Editing a minibinder against TsaE

The target is the tRNA threonylcarbamoyladenosine biosynthesis protein TsaE from Cellvibrionales, or possibly one domain of it. The starting design is a 92-residue minibinder that lays its third helix along the target, with support from the other two. Because the structures are modelled, every binding effect here is a computed prediction rather than a measurement.

Target sequence: MAQANTEAQLAITLDGEQQMVDFGVNLASAIDKIKSPLLILLNGDLGAGKTTISRGILQGLGHHGPVKSPTYTLVEPYKLDLGKIFHFDLYRLIDPEELEHIGFSDYLSEAVLCIIEWPENGGSYIPQPDITIDISLYQSGRKVTLDSQTDLGKKCIYQVQQK

Starting design: PPLPADLTPAQRREHRRENREFRRRARALARRLARLGIDEAAGYEAILDEHLAVIDEVEAMQAEGGEVDEPTKSALRSARVQLIRLQMRAFD

The two are predicted to dock like this:
């Protein structure tokens, strides 16, 4: 039967920084299996764990070294075995038009993976993502929800769920 | 997105710590690139200083609840384009 579902969702509860990193590593494994360019958006308040998950993803794809969110430069590039990866943080974006001035669309087209923190600040310059990750406080930890409306994002979420 | 004035005291302290850490890391990178003789790196620290000064002005305007005026926005855009271009050339 062909799948008629146009959306997929995964919700999990993570306790502590290490579980957030480990989840990022698990997501990186799924990304590597997809072998197609992906766009991931990360939503959550300051301190929710967006950069912690981003660090896990980059570490799982082979990055060695620190991972800090590029709040001032908006973008941090990585060249890993998978290809070019861009980590964006749009927290300090003054208006969405800045994305055009920095060549944002060119980075999206060059990358095998883009991770965007604070994507709401990018307005209409942010295309449909493959995965949206929402992070919120829940009890003593975090609730992390993954959503997708694309075939690639749905496949990626499915891979995350395989144990 | 939340303005700086909307942060809790704990979030504000963490924000300031991250800001200082970014500044130290960026300056260390600029000095390392200059020591390696990369031509484009010679201007990186000056552009970084200009960028950081504009950010401080933006944060001050936002902390007072005001909108960032257009000359300040224009300065930020210009500084960011230059800084990002240099960063990407150094990364290549």

Residues belong to the binder unless marked as the target's. On helix 3, K73 and L76 rest against target I94, while R77 and R80 form salt bridges with target D95 and E98, respectively. V81, I84 and M88 cover a largely hydrophobic patch around target V75, I102 and Y107, and F91 lies along a target strand. Helix 2 meets the target loops carrying Y72 and R92, which helix 1 also reaches.

1. If V81Y is introduced, the predicted verdict for binding is improvement. The valine on helix 3 touches target H101 and I102, whereas the tyrosine here touches only H101. Its broad ring may suit the histidine better, although contacts also change elsewhere, with L52 now reaching target Y72. This variant becomes the running best.

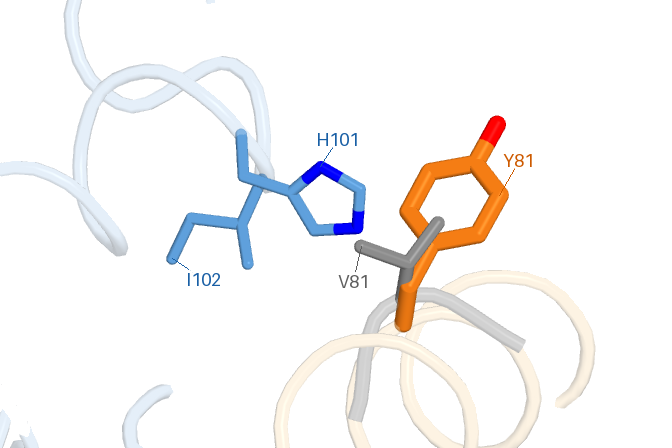
V81Y beside target H101 and I102, with the old side chain in gray, the new one in orange and target residues in blue. Dashes in these pictures mark polar contacts in a single prediction; the text counts only contacts that most of the models share.

2. Under the L52S variant, interaction with the target is expected to be disfavoured. The leucine on helix 2 leans against target Y72. Serine makes no lasting contact, and nearby I55 loses that ring too. Serine is probably too short to cover the aromatic surface, so leucine stays.

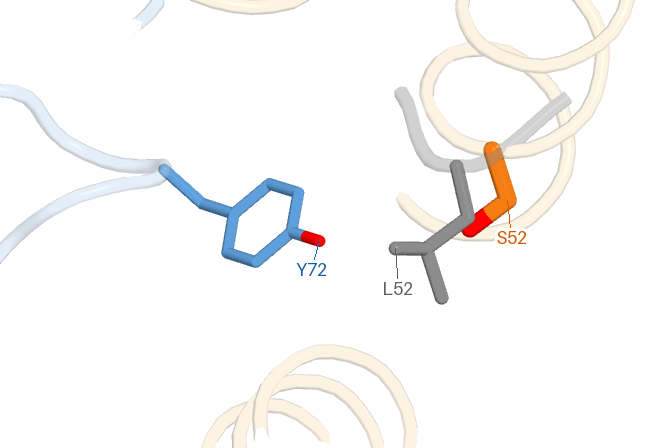
L52S shown with target Y72.

3. Here F91M is examined, and modelled binding is diminished by it. At the end of helix 3, both side chains lie against target P77, Y78 and K79. A flexible methionine may fit this strand less snugly than a flat ring. Among other changes, Q87 loses its hydrogen bond to the backbone of target V75. The edit is dropped.

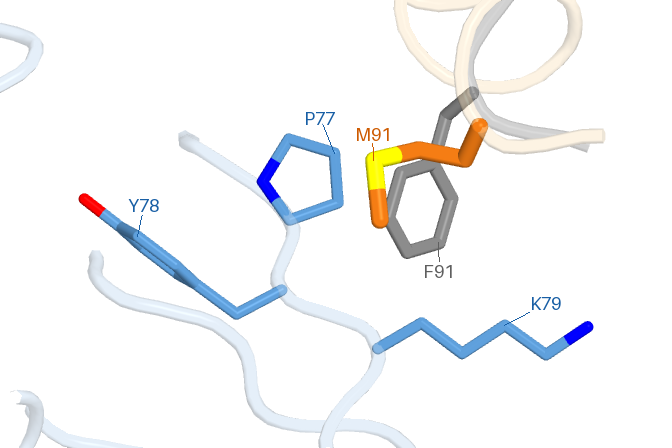
F91M shown with target P77, Y78 and K79.

4. If E40D is introduced, the prediction is a large improvement in binding. Neither acid at this loop position makes steady contact with the target. Elsewhere, D56 gains a salt bridge to target R92, some contacts near the binder's N-terminus disappear, and E70 approaches the like-charged target D95 and E97. The effect seems indirect, and these mixed changes do not explain its size. E40D joins V81Y in the running best.

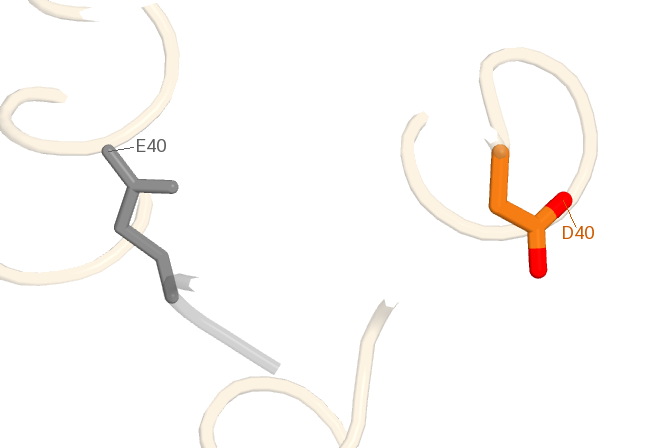
E40D with the old binder laid onto the new pose and no target residue near enough to draw.

5. Under the L52E variant, the computed interaction is strongly disfavoured. Glutamate gives up leucine's contact with target Y72, the binder shifts, and the bridge from D56 to target R92 breaks. A carboxylate is probably a poor partner for the ring, and it may also repel D56 one turn away. The running best is unchanged.

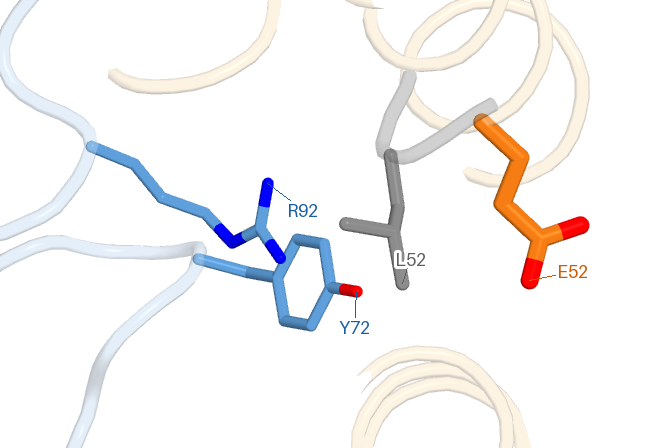
L52E shown with target Y72 and R92.

6. Here L52K is examined, and predicted binding is enhanced by it. Lysine keeps leucine's contact with target Y72, while I55 and D56 now touch that residue too, D56 adding a hydrogen bond. Taken with serine and glutamate, this suggests that the position needs enough hydrocarbon to cover the ring, and a positive tip may help orient D56. L52K is carried forward.

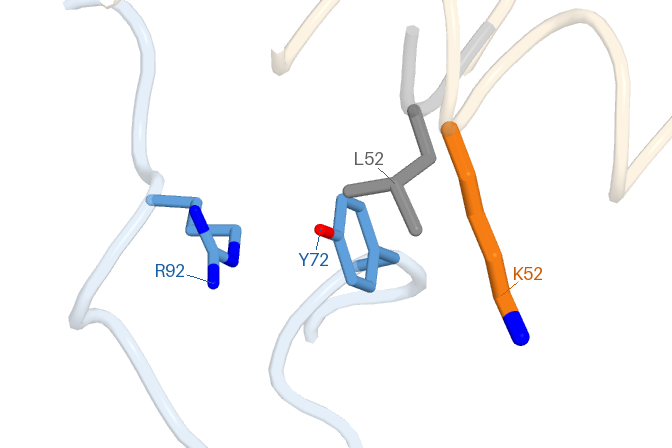
L52K shown with target Y72 and R92.

7. If K73H is introduced, the expected result is impaired binding. The lysine on helix 3 lies against target I94 and forms a salt bridge with target D95. Histidine keeps the first contact but offers the aspartate only a hydrogen bond. Being mostly neutral, it likely suits this acidic loop less well, and K73 stays.

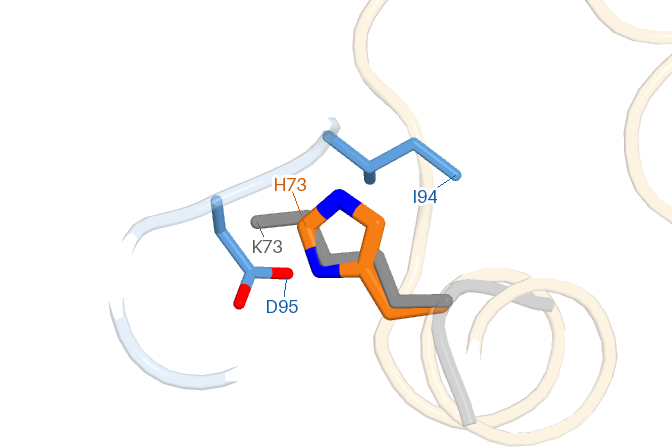
K73H shown with target I94 and D95.

8. Under the R77L variant, the modelled interaction is disfavoured. The arginine on helix 3 pairs with target D95 and lies across target E98 and H101. Leucine touches target I94 and E98 but cannot make a salt bridge. Its nonpolar contact apparently fails to replace the charge pairing, so the edit is set aside.

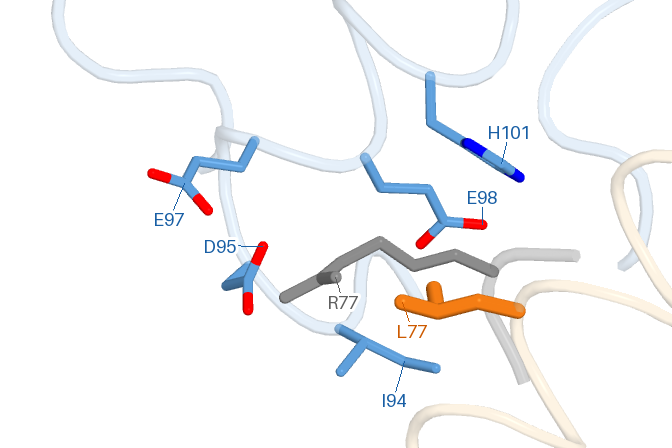
R77L shown with target I94, D95, E97, E98 and H101.

9. Here R77S is examined, and computed binding is greatly diminished. Serine still touches target E98 and H101, but the bridge to target D95 is lost again. It may fare worse than leucine because it sacrifices bulk as well as charge. Arginine is retained.

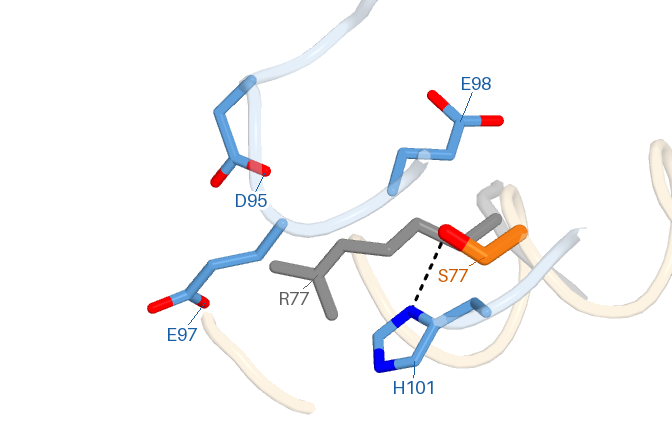
R77S shown with target D95, E97, E98 and H101.

10. If D92E is introduced, the predicted verdict is essentially no change. The C-terminal aspartate pairs with target K84, and the longer glutamate reaches target K79 as well. An extra salt bridge may be worth little at a chain end that is probably mobile and well solvated. The running best keeps D92.

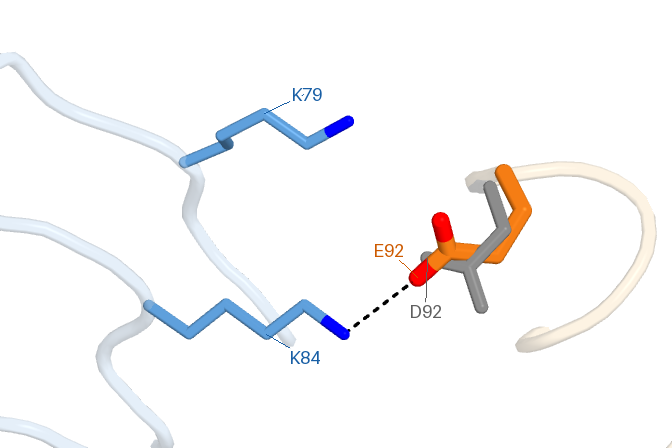
D92E shown with target K79 and K84.

11. Under the I84W variant, interaction is expected to be strongly disfavoured. The isoleucine on helix 3 nestles among target T73, V75 and I102. Of these, tryptophan keeps only V75, reaching instead to target F86 and Y107 and hydrogen bonding to the latter. The binder shifts, and K73, R80 and Y81 all lose contacts, suggesting that the ring is too large for the site. The edit is dropped.

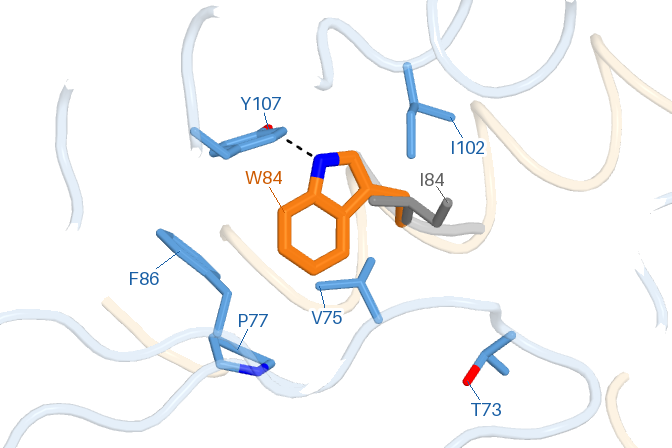
I84W shown with target T73, V75, P77, F86, I102 and Y107.

12. Here I84L is examined, and predicted binding is diminished by it. Leucine touches target T73, V75 and I102 just as isoleucine does, so the contacts do not explain the loss. Isoleucine stays, its beta-branched shape perhaps being the closer fit.

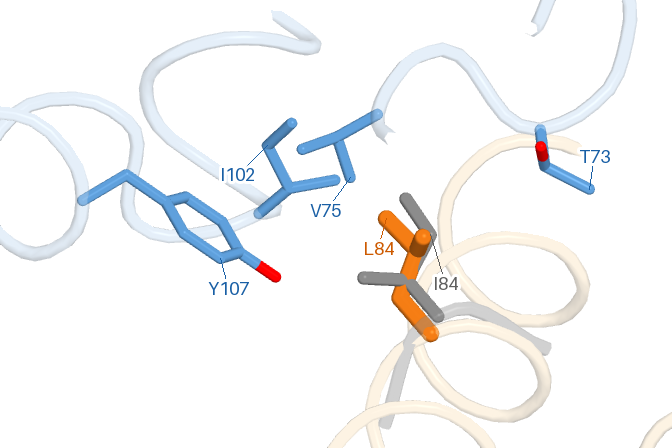
I84L shown with target T73, V75, I102 and Y107.

13. If F91G is introduced, the modelled verdict is impairment. Removing the ring ends this position's contacts with target P77, Y78 and K79, and glycine may also loosen the helix end. Together with the methionine result, this suggests that the strand prefers a broad, rigid partner. F91 remains.

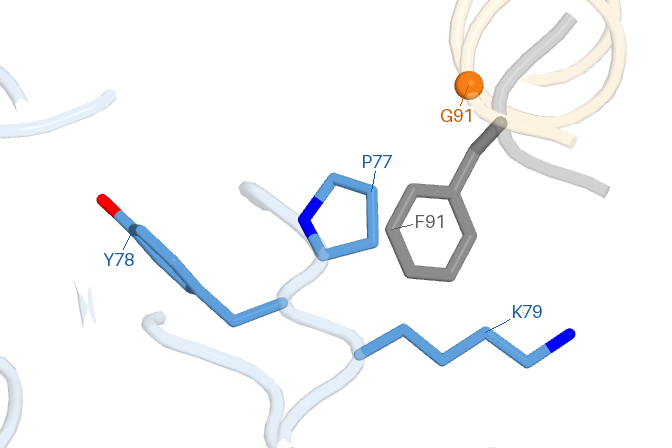
F91G shown with target P77, Y78 and K79.

14. Under the Y81V variant, which restores the starting residue, the computed interaction is strongly disfavoured. In this background both side chains touch target H101 and I102. With valine, however, D56 lets go of target Y72 and R80 of target T73, despite gains elsewhere. Tyrosine may help seat the wider interface, and it is kept.

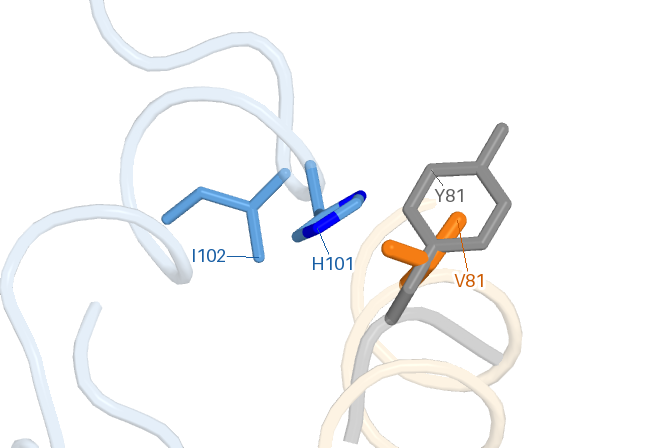
Y81V shown with target H101 and I102.

15. Here K73W is examined, and expected binding falls sharply. Tryptophan preserves lysine's contact with target I94 but makes no bond to target D95. Lysine, histidine and tryptophan thus fare progressively worse as a salt bridge gives way to a hydrogen bond and then to neither, though bulk may also contribute. Lysine stays.

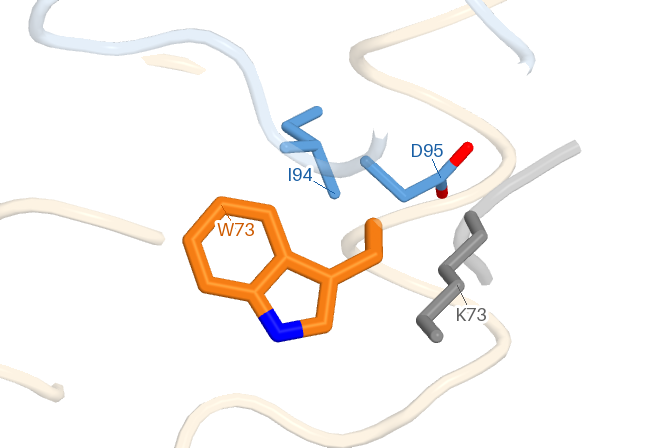
K73W shown with target I94 and D95.

16. If L76F is introduced, the prediction is a large impairment. The leucine on helix 3 sits against target I94, whereas phenylalanine only grazes target I94 and E98. The rigid ring probably cannot settle where the smaller branched chain does, so L76 is retained.

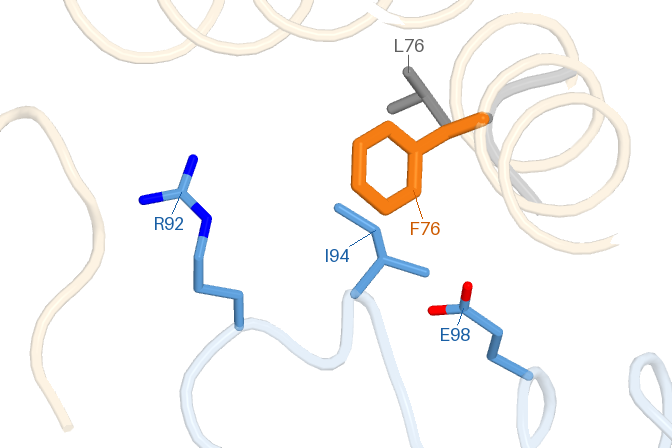
L76F shown with target R92, I94 and E98.

17. Under the E59K variant, the modelled interaction is heavily disfavoured. The glutamate on helix 2 forms a salt bridge with target R92, and lysine puts a positive charge beside that same arginine. Turning attraction into repulsion is the likely cause, and the edit is not kept.

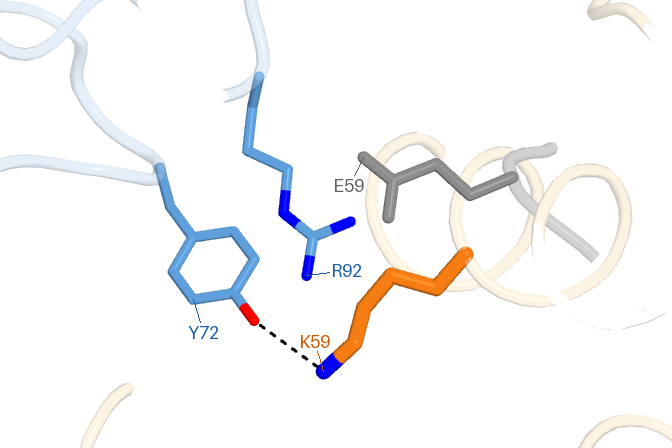
E59K shown with target Y72 and R92.

The best design overall is E40D/L52K/V81Y, which is predicted to bind far better than the start and has a confidently modelled interface.

Final design: PPLPADLTPAQRREHRRENREFRRRARALARRLARLGIDDAAGYEAILDEHKAVIDEVEAMQAEGGEVDEPTKSALRSARYQLIRLQMRAFD

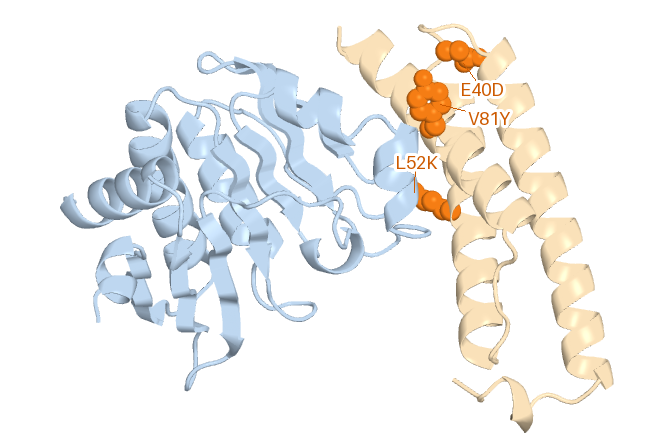
The final complex, with the target in pale blue, the binder in pale orange and the side chains changed by E40D/L52K/V81Y as orange spheres.

For this target, the predictions favour a main helix with a charged section and a hydrophobic one. Long, positive side chains at 73 and 77 suit target D95, with the unedited R80 pairing with target E98. The preferred packing residues are leucine at 76, tyrosine at 81, isoleucine at 84 and phenylalanine at 91. On helix 2, the predictions favour lysine at 52 against target Y72 and an acid at 59 facing target R92, where D56 also pairs. Aspartate at 40 is favoured for reasons that remain unclear.

They argue against large aromatics at 73, 76 and 84, a short or acidic residue at 52, and a positive charge at 59. They also disfavour giving up the charges at 73 and 77 or the rings at 81 and 91.